The target, a bacterial nucleotidyltransferase: MQEANLFLIFLDRLNKGKLSYMVTGSVASIIYGEPRMTHDIDLVLELHFENVQNFINLFPPEKFYCPPQEVIKAEIARETRGHFNIIHHKTGFKADIYPIGQDELHKWAMVKRQKVKIGSSDILIAPPEYVIIRKLQYFKEGGSTKHLRDINRMFEISGESIDKPALEQMIFKYDLLDEWKSSETIS

The starting minibinder, 67 residues long: MDIFLLIRSLAILFVSILIGLGGSKKRIISLAKAYQKMAEDAGYKEEFKEVLKELTKIYLDALKKNQ

Predicted starting complex, target first:
Amino acid sequence: MQEANLFLIFLDRLNKGKLSYMVTGSVASIIYGEPRMTHDIDLVLELHFENVQNFINLFPPEKFYCPPQEVIKAEIARETRGHFNIIHHKTGFKADIYPIGQDELHKWAMVKRQKVKIGSSDILIAPPEYVIIRKLQYFKEGGSTKHLRDINRMFEISGESIDKPALEQMIFKYDLLDEWKSSETIS
Amino acid sequence: MDIFLLIRSLAILFVSILIGLGGSKKRIISLAKAYQKMAEDAGYKEEFKEVLKELTKIYLDALKKNQ
């Protein structure tokens, strides 16, 4: 029953609206790594000022809490770190939306998205290299070793699927060599 | 939020994705067992039995499409 799946509540509407997106965050980490609980879905989404109202129309107010157009436009206008939420009333399940912005890593990852079919639905998933680079960046910013353990589990479980040369090039490009070395020494 | 609905949604989502990405039977079973344990720890052991039947159907339907 596709309508009973919490994640498809949001993804089916994005697909119906033909919006360009990728699933990232904890859902993407679980796909490539170790299973765990997660309570929301994180989405990088291409939104432009001219299609904000069409986007809002996918999430009618009798079923969803969706921010007003002015709030969404303000988040799109941020060059980085734009973010807003949509909440499904009946279940409380939340989608965290990250507009693509001018983030070069977002743009690269969107080209490399993996498409997977679930029943009659398509799901677009961030590539594993993007997830690893973001976790290294989060470790650099916040120092949480949780991100390094997630990376190690991703290599253990999905290492054959990871484009190691591309990952190495991005580690160099984003100045993450020290963080990468930290991931190699953590058990 | 309904914790069992969440665990069921995760199990179905990730098993389906792993099948679609060409994951091995061994890895699919390992994933299903992980969510089974989470359901049991949350007190939904009996309810998750129906989810296992559902996951089995999803896997078998995917095998038919490859035949």
């Amino acid at each position: 029953m596709q309508e009973a799946n919490l994640f498809l509540i949001f993804l089916d509407r994005l697909n119906k609206g033909k919006l360009s997106y990728m699933v990232t965050g904890s859902v993407a980490s679980i796909i490539y790594g170790e299973p765990r609980m997660t309570h929301d879905i994180d989405l990088v989404l291409e939104l432009h000022f001219e299609n904000v109202q069409n986007f809002i129309n996918l999430f009618p107010p009798e079923k969803f809490y969706c921010p007003p157009q002015e709030v969404i436009k303000a988040e799109i206008a941020r060059e980085t770190r734009g973010h807003f939420n949509i909440i499904h009333h009946k279940t409380g399940f939340k989608a965290d939306i990250y507009p693509i912005g001018q983030d070069e890593l977002h743009k690269w990852a969107m080209v490399k998205r993996q498409k997977v079919k679930i029943g009659s639905s398509d799901i677009l998933i961030a590539p594993p290299e993007y997830v690893i680079i973001r976790k290294l960046q989060y470790f650099k910013e916040g120092g949480s070793t949780k991100h390094l353990r997630d990376i190690n589990r991703m290599f253990e479980i999905s290492g054959e699927s990871i484009d190691k040369p591309a990952l190495e090039q991005m580690i160099f490009k984003y100045d993450l060599l020290d963080e990468w070395k930290s991931s190699e020494t953590i058990s | 939020m309904d914790i069992f609905l969440l665990i069921r949604s995760l199990a179905i989502l990730f098993v389906s994705i792993l099948i679609g990405l060409g994951g091995s039977k061994k890895r699919i079973i390992s994933l299903a067992k992980a969510y089974q344990k989470m359901a049991e720890d949350a007190g939904y052991k009996e309810e998750f039995k129906e989810v296992l039947k559902e996951l089995t159907k999803i896997y078998l339907d995917a095998l038919k499409k490859n035949q």

The site is largely hydrophobic. The binder's first helix runs from target Leu6, Phe7 and Met37, past Val27, Ile30 and Ile31 on a target helix, to the strand residues Val116 and Ile118. Its second helix lies against the target loop carrying Pro35 and Arg36. All structures here are computer models, and every effect on binding is predicted from them, not measured. Each design is made from, and compared with, the best so far, called the reference.

## Position 23, between the helices

What does G23Y do in the binder loop that follows the first helix? It raises predicted affinity. Glycine has no lasting contact with the target, whereas Tyr23 rests against target Ser158 and hydrogen-bonds to it. Binder Leu18 also meets target Ile31, and binder Arg27 adds a hydrogen bond to the backbone of target Ile30. The gain may come from these contacts or from replacing a flexible glycine. G23Y joins the reference.

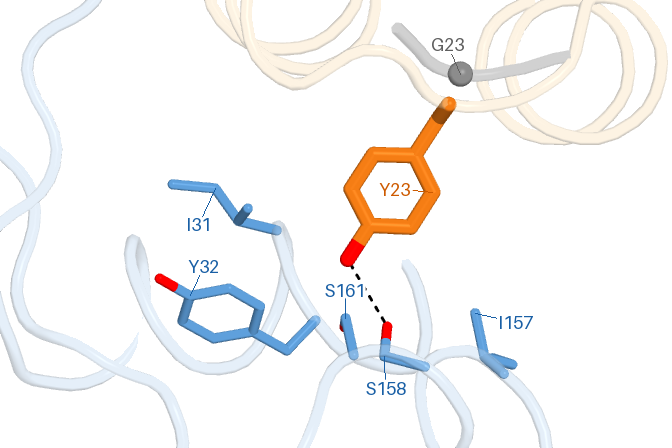
G23Y with the old residue in gray, the new one in orange, and target residues including Ile31, Tyr32 and Ser158 in blue. Each close-up shows one of several predicted models, with close polar atoms joined by dashes; only those that persist from model to model count as bonds in the text.

## Positions 17 and 27

How does the binder fare with I17Q/R27S, one mutation in each of the two helices? The modelled interaction gets much weaker. In the reference, Ile17 sits among target Ile31, Ile118 and Ile125, while Arg27 hydrogen-bonds to the backbone of target Ile30, Ile31 and Gly33. The new design cannot be placed reliably on the target, so its contacts are unknown. A polar amide among isoleucines and a serine too short to reach the backbone are both plausible causes. Neither mutation is kept.

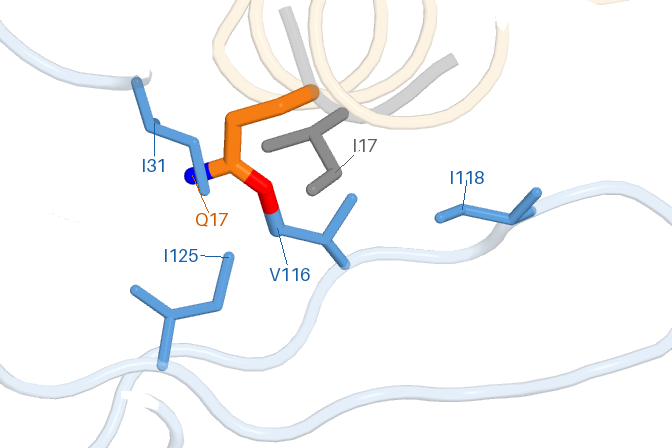
I17Q beside target Ile31, Val116, Ile118 and Ile125.

## Proline at 21

What happens with L21P, at the end of the first helix? The design ranks far lower and is set aside. Leu21 lies against target Gln114 and Val116, but proline has no stable partner. Nearby, binder Ile17 loses target Ile125, binder Leu18 loses target Ile31, and Tyr23 gives up its hydrogen bond. Proline lacks a backbone NH and probably distorts this end of the helix.

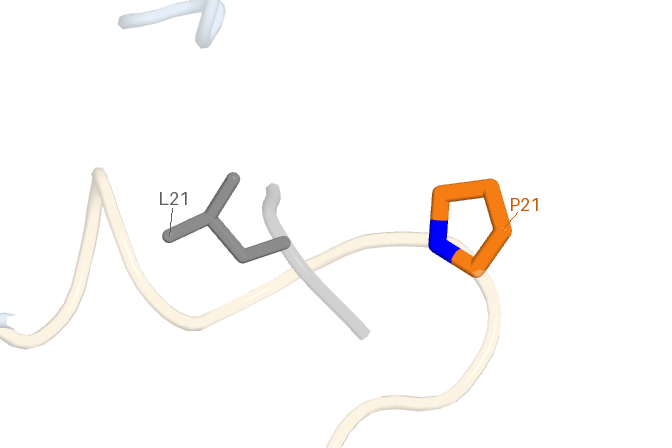
L21P, with the previous binder overlaid on the new pose and no target residues drawn.

## Valine at 3

Does I3V, early in the first helix, make a difference? Predicted affinity is essentially unchanged, and the reference stands. The shorter valine lets go of target Met37, and binder Leu6 loses target Phe7. Other binder residues also cover Met37, which may make this contact dispensable.

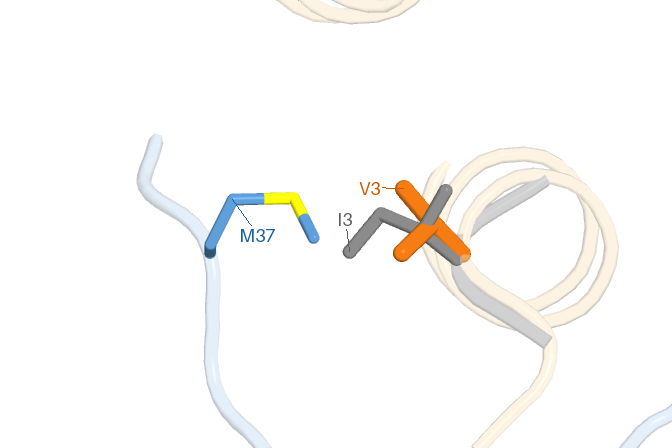
I3V beside target Met37.

## Positions 27 and 31

What follows from R27W/L31D in the second helix? The pair is predicted to impair binding and is not kept. Trp27 still touches target Ile157, but makes none of arginine's hydrogen bonds to the target backbone. Asp31 stays against target Pro35, as leucine does, while binder Tyr35 loses its bond to the backbone of target Arg36. The missing hydrogen bonds are a likely cause, though the two mutations are not separated here.

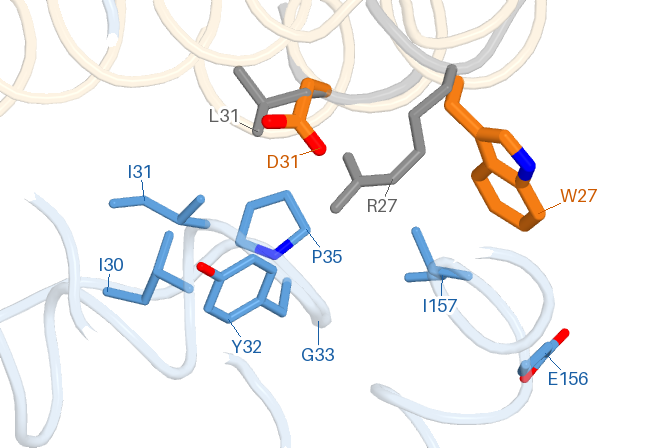
R27W/L31D with target residues including Ile30, Ile31, Gly33, Pro35 and Ile157.

## Methionine at 21

How does L21M compare with the reference? The modelled interaction gets stronger. Met21 keeps leucine's contact with target Val116 and exchanges target Gln114 for Ile31 and Tyr32. Its long, flexible, nonpolar chain seems well suited to spanning the target's strand and helix. The reference now carries L21M/G23Y.

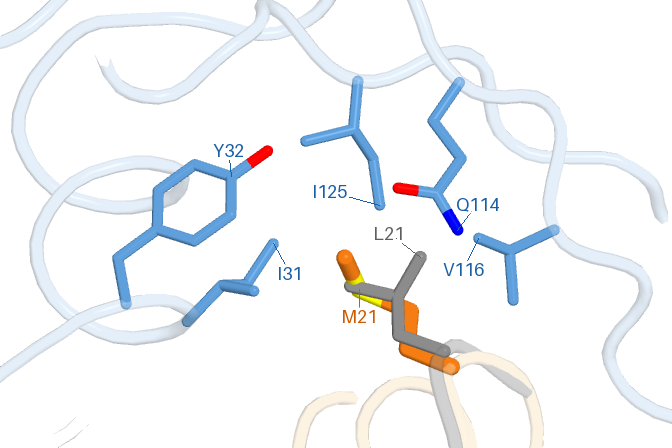
L21M with target Ile31, Tyr32, Gln114, Val116 and Ile125.

## Valine at 23

What if Y23V puts a smaller side chain in the binder loop? The design ranks about level, and Tyr23 stays. Valine forms no regular contact, so the hydrogen bond to target Ser158 disappears, as do those from binder Arg27 to target Ile30 and Gly33. The earlier gain from G23Y may therefore owe more to replacing glycine than to any one bond.

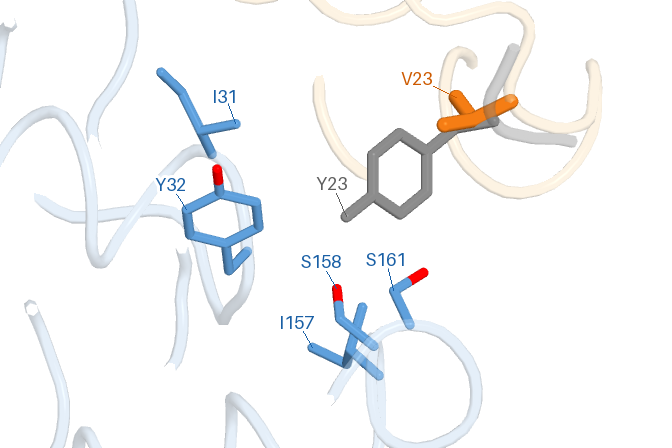
Y23V with target residues including Ile31, Tyr32, Ile157 and Ser158.

## Positions 21 and 34

Where does M21T/A34W rank, with a smaller residue in the first helix and a larger one in the second? It ranks lower, leaving the reference unchanged. Thr21 touches only target Gln114, giving up methionine's hydrophobic partners. Trp34 extends alanine's contact with target Pro35 to Arg36 and Met37, but binder Tyr35 and Met38 stop resting on that arginine. Either a short residue at 21 or crowding at 34 could be responsible.

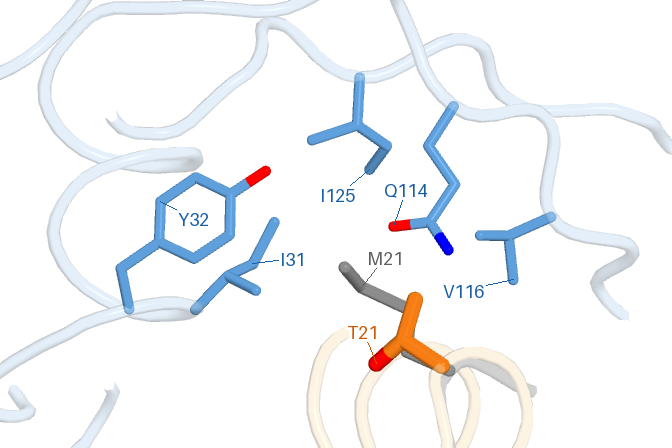
M21T with target Ile31, Tyr32, Gln114, Val116 and Ile125.

## Positions 18 and 31

What comes of L18D/L31V, which replaces a leucine in each of the two helices? Predicted affinity rises, and both mutations enter the reference. Asp18 only grazes target Ile31, where leucine sits against it, and binder Val31 keeps the contact with target Pro35. Binder Tyr23 gains a hydrogen bond to the backbone of target Ile31, while binder Arg27 leaves target Ile157. These shifts do not clearly explain the gain, and neither mutation can be credited alone.

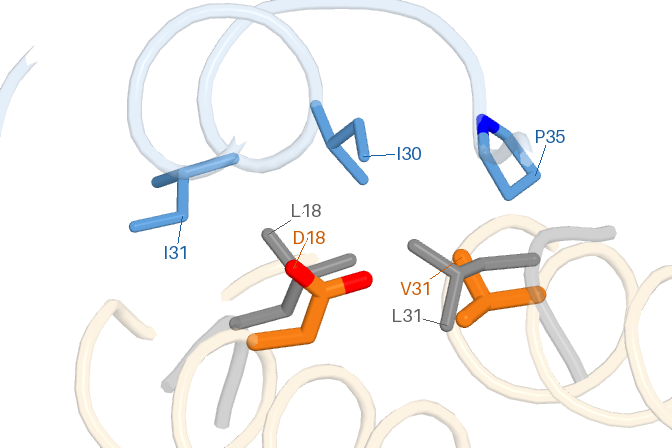
L18D/L31V beside target Ile30, Ile31 and Pro35.

## Valine at 5

Does L5V, in the first helix, alter the prediction? The modelled interaction holds steady, and the mutation is not adopted. Valine touches target Leu6 just as leucine does, so the smaller hydrophobic residue appears sufficient.

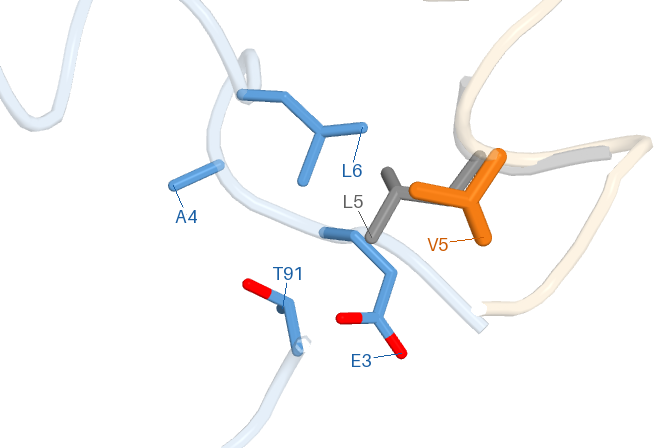
L5V with target Glu3, Ala4, Leu6 and Thr91.

## Positions 9 and 35

What is the effect of S9L/Y35G, in the first and second helices respectively? Predicted affinity falls sharply, and the pair is dropped. Ser9 hydrogen-bonds with target Asn5 and the backbone of target Leu6, and touches Phe7 beside them, whereas Leu9 merely rests on target Leu6. Tyr35 lies along target Pro35 and Arg36 and bonds to the latter's backbone, whereas glycine just brushes target Met37. Each mutation removes a polar attachment to a target loop, and glycine may also destabilize the helix, so both could contribute.

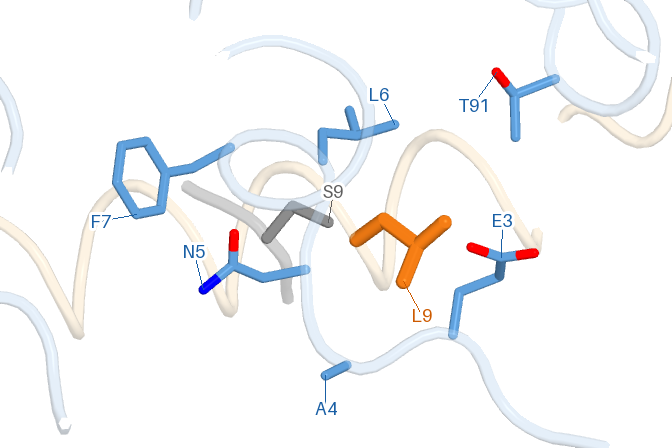
S9L with target residues including Asn5, Leu6 and Phe7.

## Positions 10 and 21

How does the first helix respond to the two charges of L10E/M21K? Predicted binding is about the same, so the reference remains. Glu10 keeps leucine's contacts with target Phe7 and Met37 and adds a hydrogen bond to the backbone of target Thr38. Lys21 loses target Tyr32, but still lies against target Ile31 and Val116 and bonds to Gln114. Both side chains have nonpolar stems that may stand in for the old residues, although opposing effects could also cancel.

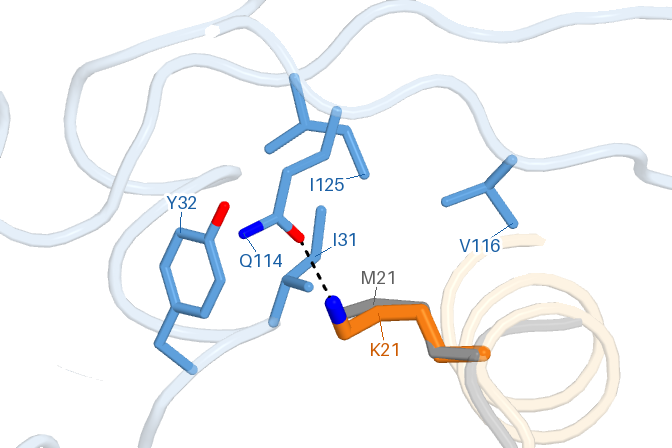
M21K with target Ile31, Tyr32, Gln114, Val116 and Ile125.

## Glutamine at 9

What about S9Q, a longer polar residue in the first helix? It ranks alongside the reference and is not carried forward. Gln9 loses target Phe7, but preserves the hydrogen bonds to target Asn5 and Leu6 and adds another to Asn5. This position seems to have room for a larger side chain that can still hydrogen-bond.

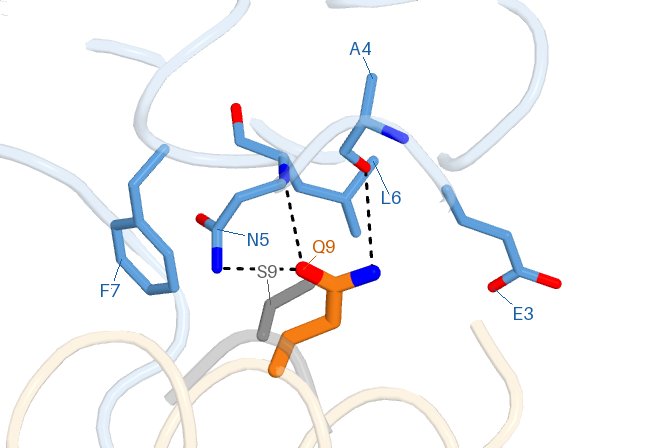
S9Q beside target Glu3, Ala4, Asn5, Leu6 and Phe7.

## Positions 14 and 21

What does F14Y/M21G do to the first helix's interface? The pair is predicted to impair binding severely and is discarded. Phe14 nestles against target Val27, Ile30 and Ile31. Tyr14 leaves Val27, reaches target Glu34 and Pro35, and bonds to the backbone of target Gly33. Gly21 retains none of methionine's contacts. The missing side chain at 21 may be enough to explain the drop, but the shifted ring could share the blame.

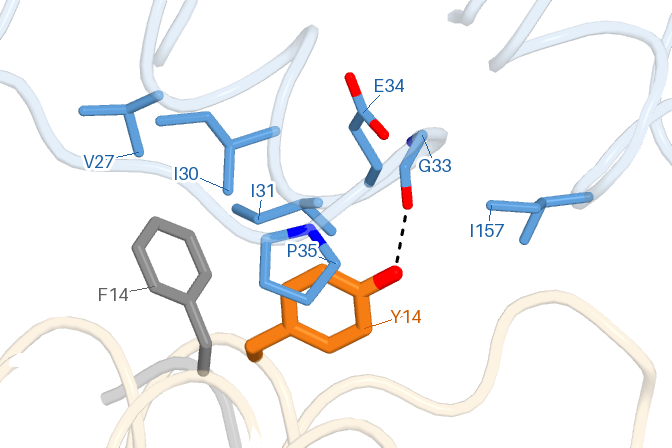
F14Y with target residues including Val27, Ile30, Ile31, Gly33 and Pro35.

## Positions 3 and 6

What happens when I3K/L6N makes the start of the first helix more polar? Predicted affinity hardly moves, and the reference is retained. Lys3 gives up target Met37. Binder Leu6 touches target Leu6, Phe7, Met37 and His39, while Asn6 instead hydrogen-bonds to target His39 and the backbone of Thr38. Those bonds may offset the lost hydrophobic contact.

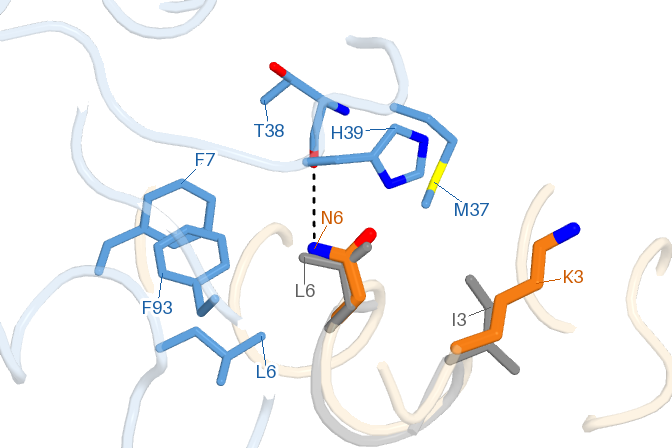
I3K/L6N with target residues including Phe7, Met37, Thr38 and His39.

## Positions 10 and 27

How does L10Y/R27M fare? The modelled interaction becomes far weaker, and neither mutation is kept. Tyr10 retains target Phe7 and Met37, reaches Ile30 and hydrogen-bonds to Thr38, but binder Phe14 loses target Val27 and binder Ser9 loses its bond to target Asn5. Met27 touches target Ile157 and cannot replace arginine's hydrogen bonds. Their loss is a plausible cause, in line with the other Arg27 replacements, though tyrosine's bulk may also displace its neighbours.

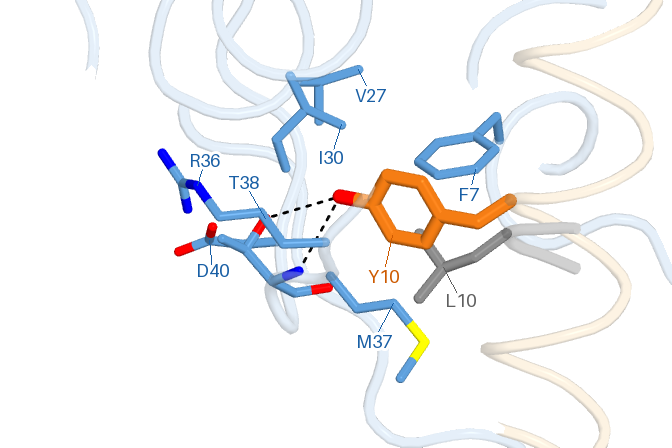
L10Y with target residues including Phe7, Val27, Ile30, Met37 and Thr38.

## What the predictions favor

The best design overall carries L18D/L21M/G23Y/L31V and ranks far higher than the start, with a confidently modelled interface.

Its sequence: MDIFLLIRSLAILFVSIDIGMGYSKKRIISVAKAYQKMAEDAGYKEEFKEVLKELTKIYLDALKKNQ

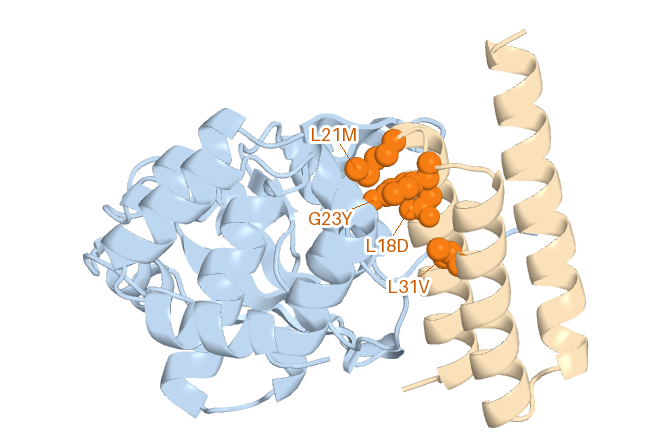
The final complex, with the target in pale blue, the binder in pale orange and the side chains that differ from the start as orange spheres.

The predictions favor a hydrophobic helix face, with binder Phe14 and Ile17 around target Ile31, and a long side chain at 21 that reaches target Val116. Methionine has the clearest support at 21. In the binder loop, tyrosine at 23 is preferred to glycine, and valine does about as well.

They also favor hydrogen bonds to the target's exposed backbone, from binder Arg27, Tyr35 and a serine or glutamine at 9. The case for these residues, as for Phe14 and Ile17, rests largely on paired mutations. Asp18 and Val31 are likewise supported only as a pair.

Binder positions 3, 5 and 6 tolerate the changes tried, and position 10 accepts glutamate alongside Lys21. The predictions argue against proline at 21 and, less directly, against short residues there, a polar residue at 17, glycine at 35 and replacing Arg27. Added contacts alone are a poor guide, since the designs with Trp34, Tyr14 or Tyr10 all gain some and still rank lower.